Substitutions in a nanobody designed against human C2orf76

The site on human UPF0538 protein C2orf76 posed a problem of mixed chemistry. Its helical surface interleaved hydrophobic side chains with acids, amides and lysine, so a binder had to cover nonpolar atoms while leaving polar groups with a partner or access to water. All structures and outcomes described here were computed, and no affinity was measured.

Target sequence: MAPGEVTITVRLIRSFEHRNFKPVVYHGVNLDQTVKEFIVFLKQDIPLRTNLPPPFRNYKYDALKIIHQAHKSKTNELVLSLEDDERLLLKEDSTLKAAGIASETEIAFFCEEDYKNYKANPISSW

Starting nanobody sequence: QVQLQESGGGLVQPGGSLRLSCAASGFTISKAYMSWVRQAPGEGREWVSSIFPKRNFTYYADSVKGRFTIARDNVKNTLYLLMDSLKSDDTAVYYCARYSRSSGEYDSWGQGTQVTVSS

Predicted complex (target, then binder):
Amino acid sequence: MAPGEVTITVRLIRSFEHRNFKPVVYHGVNLDQTVKEFIVFLKQDIPLRTNLPPPFRNYKYDALKIIHQAHKSKTNELVLSLEDDERLLLKEDSTLKAAGIASETEIAFFCEEDYKNYKANPISSW
Amino acid sequence: QVQLQESGGGLVQPGGSLRLSCAASGFTISKAYMSWVRQAPGEGREWVSSIFPKRNFTYYADSVKGRFTIARDNVKNTLYLLMDSLKSDDTAVYYCARYSRSSGEYDSWGQGTQVTVSS
């Protein structure tokens, strides 16, 4: 495995409200690529993964956010922390390294519009 | 008119090697997102490898990493997949495909070339 390559987990979030997510492990991820380049790669790869259910393969993912471990232990009902977007949402022009991605990092891949809508009403009354 | 034509498939023993080619016409391969995708009998499609324009980043499925190498020849406008240490699980039809970032879909496919790995 070349220098600057790591293993990370990408959590595909199909629905924040219904906790529809699936992890995918990526080996040999080059940290010198930009977030934009990584998103293009993910969008090429995910639709062709036969081990993923069709709803996860055909969804419009467009944003990445680092999953903060402390929030996982405090908020069992959430698939992704709604806090620290300024720090944890990955900026497209940053390299993965500059965005803070390292070995064993878990990042969420999701639809930004769905995330914004969920943030406006994070707990379904139904 | 965009066309992709694969060649180089065949029958090979386990541990053997093959080199697949994909001749492209109607667009410049060095400016495109190009991928190899395979389909084994009775299974869905499986992404194998991609090469990006400009920065030449390459990506591999875990099942082929370290054994396969994607490359392109910009003069010949041709994509390659160099396959080493072939296993029976690699038996499939291999397709060359172009990914369109604007549409979010693969917009061009070759007809495929058969690779069979058997003892």

Residues were numbered sequentially along each chain, without an antibody numbering scheme. In the starting model, binder Tyr33 (CDR1), Phe52 (CDR2) and Tyr99 (CDR3) gathered around target Val40, while the binder's framework residues Val37 and Trp47 met target Leu48. Each step was made on, and compared with, the best design at that point, called the parent sequence.

Step 1. The R55H variant, altered in CDR2, was predicted to bind the target better. Binder Arg55 had formed a salt bridge with target Glu37 and a hydrogen bond to the backbone of target Asp32, whereas histidine only grazed target Thr34 and Glu37. The gain may have arisen elsewhere, since binder Asp62 and Arg101 acquired salt bridges with target Arg49 and Glu92, respectively. The substitution was carried forward.

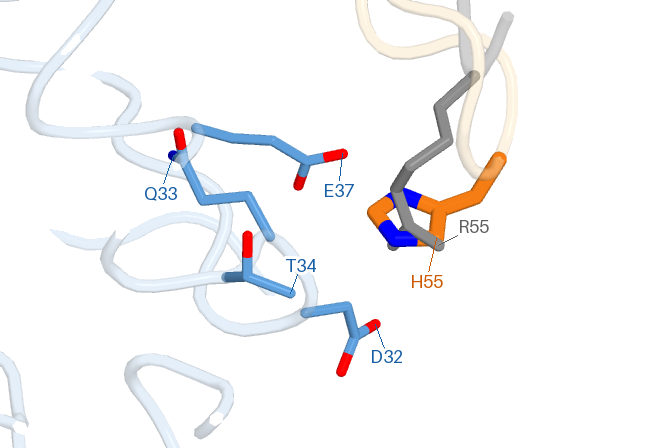
R55H beside target Asp32, Thr34 and Glu37, with the old side chain gray, the new one orange and target residues blue, as in all close-ups. Throughout, dashed lines are the polar contacts of just the one model drawn; the text follows the consensus of the predictions, so the two can differ.

Step 2. The likely effect of R101Y, in CDR3, was much weaker predicted binding. Binder Arg101 had touched target Lys36 and Val40 and paired with target Glu92, but with tyrosine the binder could not be placed reliably. The salt bridge may have outweighed any repulsion from target Lys36. Arginine was retained.

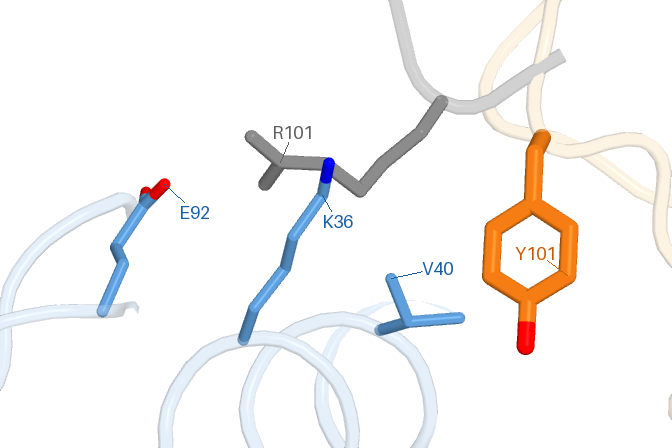
R101Y with target Lys36, Val40 and Glu92.

Step 3. According to the prediction, F52Y/R101Y made the binder far worse at holding the target. Binder Phe52 had rested against target Glu37 and Val40, and the variant had no dependable bound arrangement. Because R101Y alone had been very damaging, the effect of the added hydroxyl at position 52 could not be judged. Both substitutions were discarded.

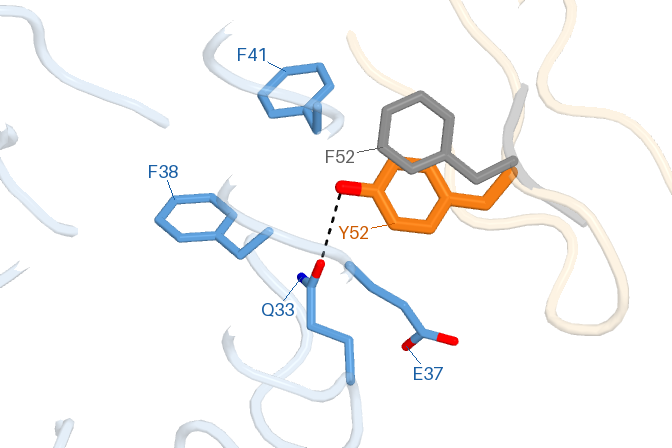
F52Y with target Gln33, Glu37, Phe38 and Phe41, the old binder overlaid on the new pose.

Step 4. Computed affinity following F52S turned out much lower. Serine was too small to replace the CDR2 ring against target Glu37 and Val40, and no trustworthy complex emerged, suggesting that this part of the helix needed broad nonpolar cover. The parent sequence was unchanged.

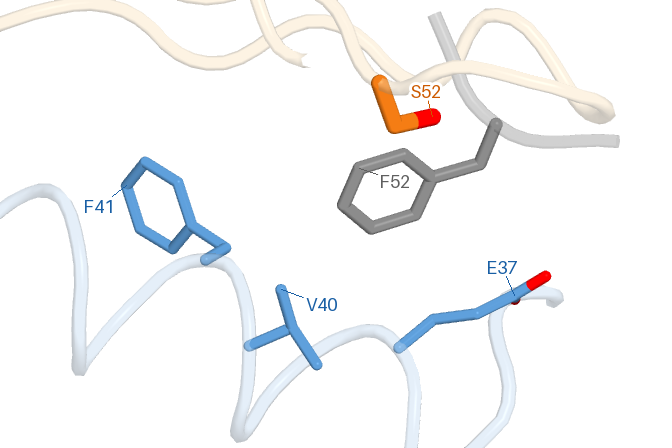
F52S with target Glu37, Val40 and Phe41.

Step 5. The CDR3 pair Y99F/G104D pushed predicted binding upward. In the parent sequence, Tyr99 had touched only target Val40, whereas phenylalanine also reached target Lys43 and Gln44. Binder Gly104 had lacked a steady partner, and aspartate formed a salt bridge with target Lys43. Either packing or charge pairing could have helped, as the substitutions were not tested separately. Both joined R55H in the parent sequence.

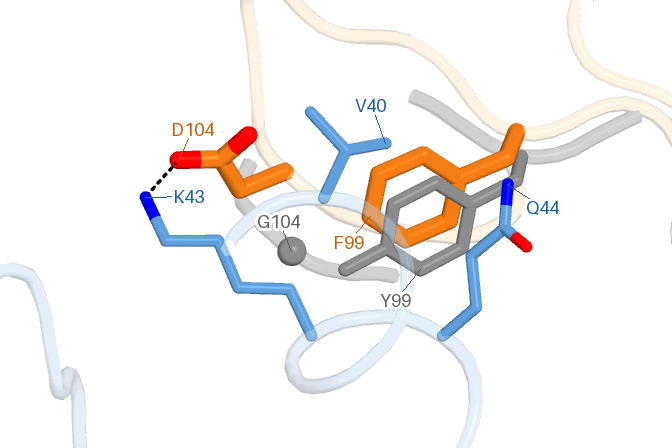
Y99F/G104D with target Val40, Lys43 and Gln44, the old binder overlaid on the new pose.

Step 6. In the model, the E105Q variant probably bound the target worse. Binder Glu105, in CDR3, had formed a salt bridge with Lys60 in a target loop, while glutamine made no stable contact. The two side chains are similar in size, so the lost charge was a plausible cause. Glutamate was kept.

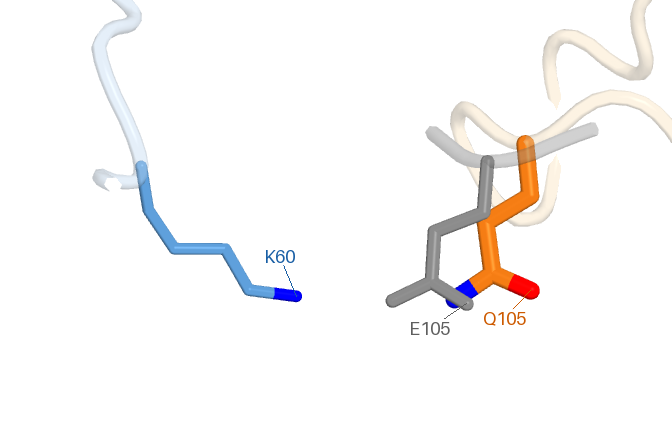
E105Q with target Lys60.

Step 7. The expected effect of F52R was far weaker binding. Binder Phe52 had lain across target Glu37, Val40 and Phe41, and arginine left the binder's placement uncertain. Despite the nearby acid, a flexible, charged side chain appeared to be a poor substitute for the ring on this partly hydrophobic patch. Phenylalanine stayed.

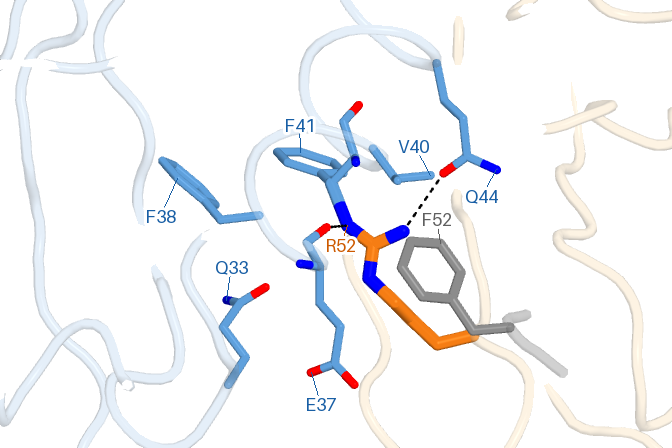
F52R with target Glu37, Val40, Phe41 and their neighbours.

Step 8. According to the prediction, F99A left the binder much less able to hold the target. The CDR3 ring had spanned target Val40, Lys43 and Gln44, and the alanine variant gave no reliable complex. A methyl group presumably could not reach across that turn of helix. The substitution was dropped.

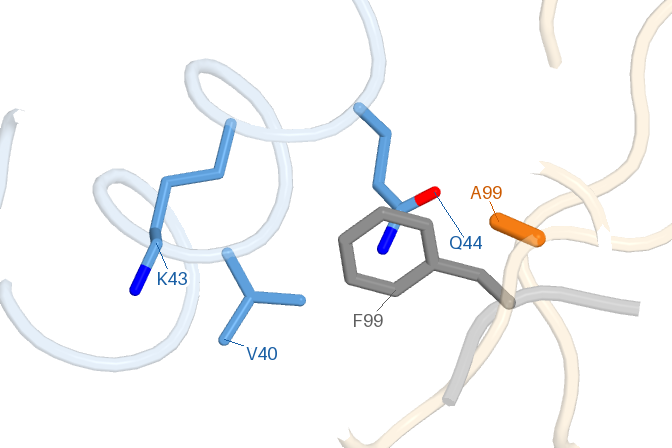
F99A with target Val40, Lys43 and Gln44.

Step 9. Modelled affinity following Y33K, in CDR1, turned out far lower. Binder Tyr33 had leaned on target Val40, whereas the lysine variant had no well-defined binding mode. Exchanging an aromatic face for a charge beside valine may have disrupted the nonpolar cluster. Tyrosine was retained.

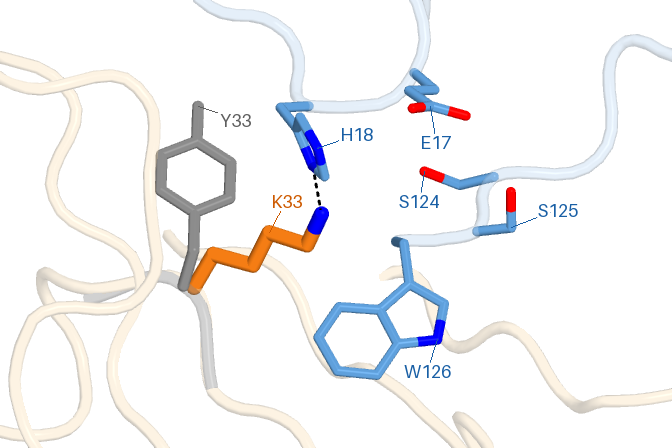
Y33K with target Glu17, His18 and Trp126, the old binder overlaid on the new pose.

Step 10. F57S, in CDR2, pushed computed binding downward. Binder Phe57 had packed against target Gln33 and Glu37. Serine instead formed a hydrogen bond with that glutamate, while binder His55 lost its own bond to it and binder Phe52 lost contact with target Phe41. The new bond apparently did not repay these losses, and the parent sequence stood.

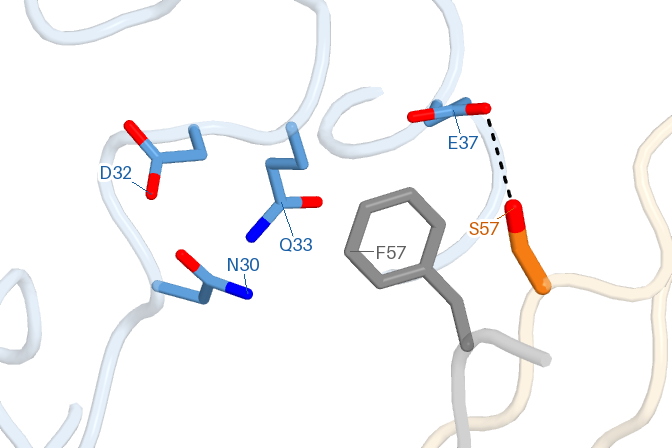
F57S with target Asn30, Asp32, Gln33 and Glu37.

Step 11. The H55R variant was predicted to bind the target better. Binder His55 had been hydrogen-bonded to target Glu37; arginine packed against that residue, formed a salt bridge with it and bonded to the backbone of target Asp32. This reversed step 1, suggesting that the preference at position 55 depended on the rest of the binder, which by then carried Y99F/G104D. Arg55 was restored to the parent sequence.

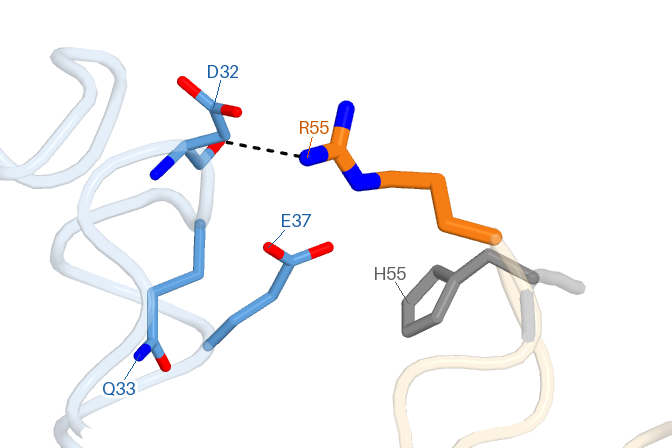
H55R with target Asp32, Gln33 and Glu37.

Step 12. The expected effect of R55N was binding that was neither appreciably stronger nor weaker. Asparagine gave up the contacts with target Asp32 and Glu37 and found no steady replacement, although the backbone of binder Ser103 gained a hydrogen bond to target Lys60. The contacts did not readily explain why asparagine matched arginine when histidine had not. Arginine was kept.

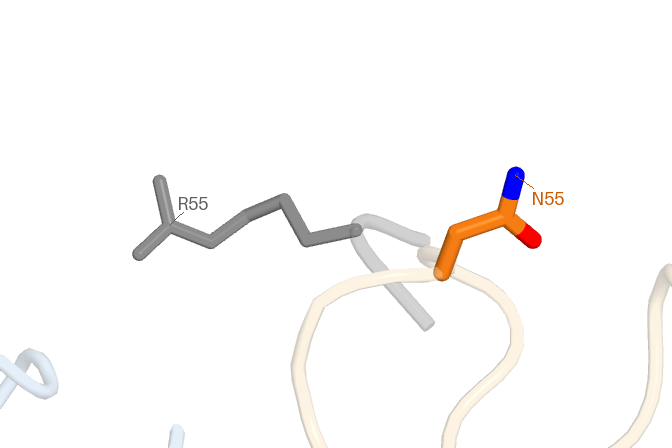
R55N, the old binder overlaid on the new pose, with no target residue near enough to draw.

Step 13. According to the prediction, F57Y made the binder worse at holding the target. Binder Phe57 had touched target Asn30 and Gln33, whereas tyrosine lay against target Gln33 and Glu37 and hydrogen-bonded to the target backbone at Asp32 and Gln33. Meanwhile, binder Arg55 lost its bond to that backbone, and binder Glu105 lost its salt bridge. The hydroxyl may therefore have displaced more than it added. It was not adopted.

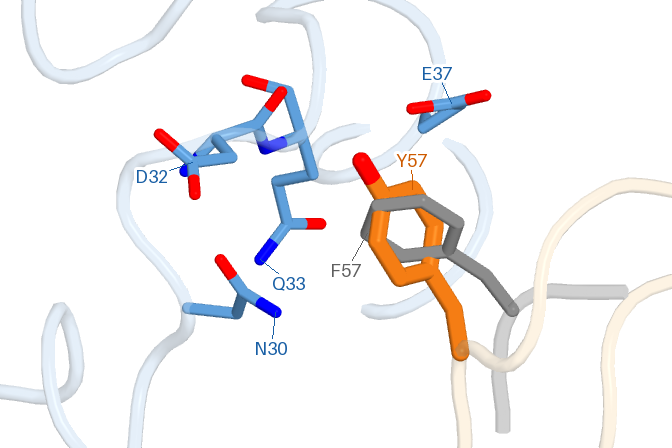
F57Y with target Asn30, Asp32, Gln33 and Glu37.

Step 14. Predicted affinity following F99E turned out much lower. The ring's contacts with target Val40, Lys43 and Gln44 gave way to an uncertain complex. Glutamate could in principle have paired with the lysine, but nonpolar cover seemed to matter more. The parent sequence was unchanged.

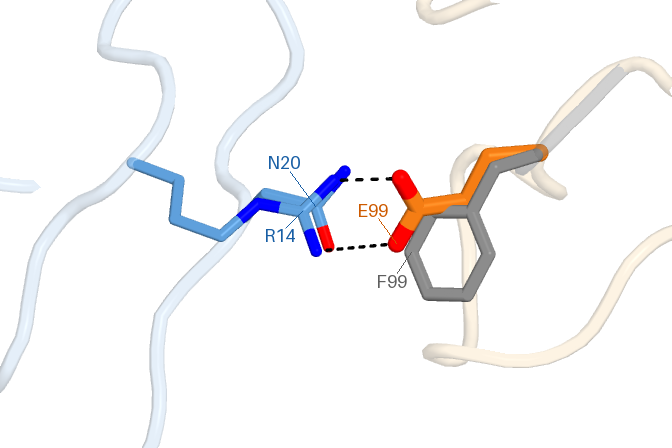
F99E with target Arg14 and Asn20, the old binder overlaid on the new pose.

Step 15. S50L, in CDR2, pushed modelled binding sharply downward. Binder Ser50 had formed a hydrogen bond with target Gln44, and the leucine variant could not be positioned with confidence. Loss of the hydroxyl, crowding by the larger side chain, or both could have been responsible. Serine stayed.

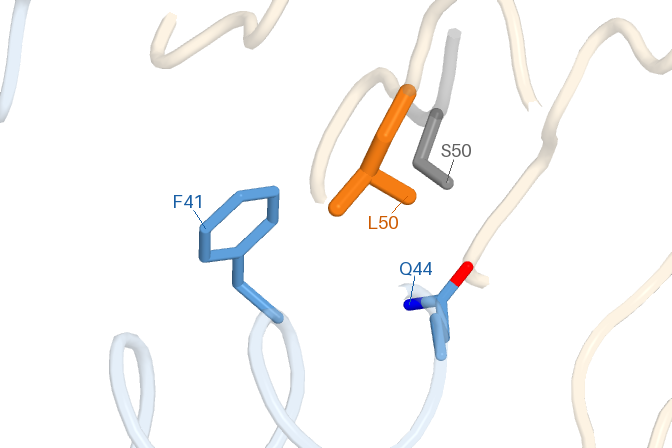
S50L with target Phe41 and Gln44.

Step 16. The F99Q variant was predicted to bind the target far worse. With glutamine replacing the ring that had covered target Val40, Lys43 and Gln44, no credible bound arrangement emerged. Small, acidic and neutral polar replacements had all fared alike, pointing to loss of the large nonpolar ring as the shared cause. Phenylalanine was retained.

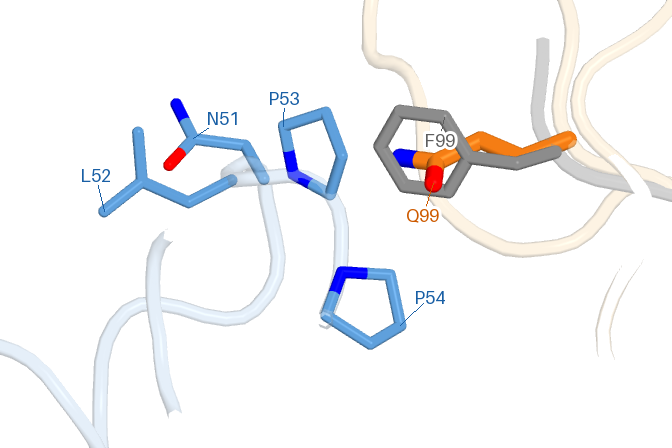
F99Q with target Asn51, Leu52, Pro53 and Pro54, the old binder overlaid on the new pose.

The best design was that of step 11, which differed from the start only by Y99F/G104D. It was predicted to bind far better than the starting nanobody, with moderate confidence in the modelled interface.

Final nanobody sequence: QVQLQESGGGLVQPGGSLRLSCAASGFTISKAYMSWVRQAPGEGREWVSSIFPKRNFTYYADSVKGRFTIARDNVKNTLYLLMDSLKSDDTAVYYCARFSRSSDEYDSWGQGTQVTVSS

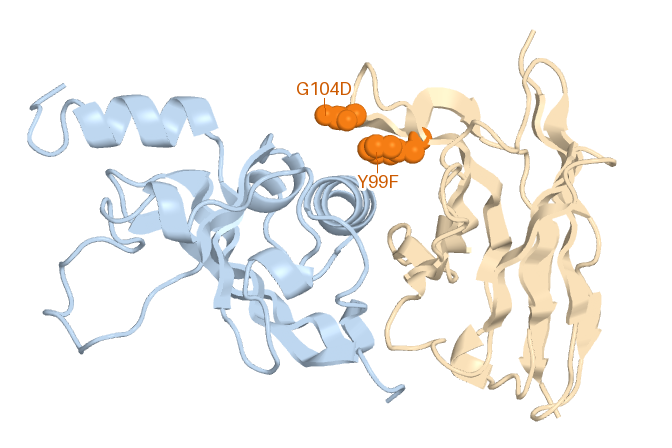
The whole final complex, with the target pale blue, the binder pale orange and the Y99F/G104D side chains as orange spheres.

Overall, the predictions favored aromatic side chains at binder positions 33, 52 and 99 around target Val40, with a small hydrogen-bonding residue, binder Ser50, facing target Gln44. Binder Val37 and Trp47 covered target Leu48 but were never varied. At binder position 57, phenylalanine was preferred to serine or tyrosine, although both offered new hydrogen bonds.

Around this core, the predictions favored keeping binder Arg101 over tyrosine and, probably, an acid at binder position 105 opposite target Lys60. Binder Asp104 complemented target Lys43, though its benefit was seen only together with Y99F. Binder position 55 was more tolerant, with a preference that depended on context. The changes to avoid, by these predictions, were replacing the central rings with small, polar or charged side chains, even near an opposite charge on the target, and placing a bulky nonpolar residue at binder position 50.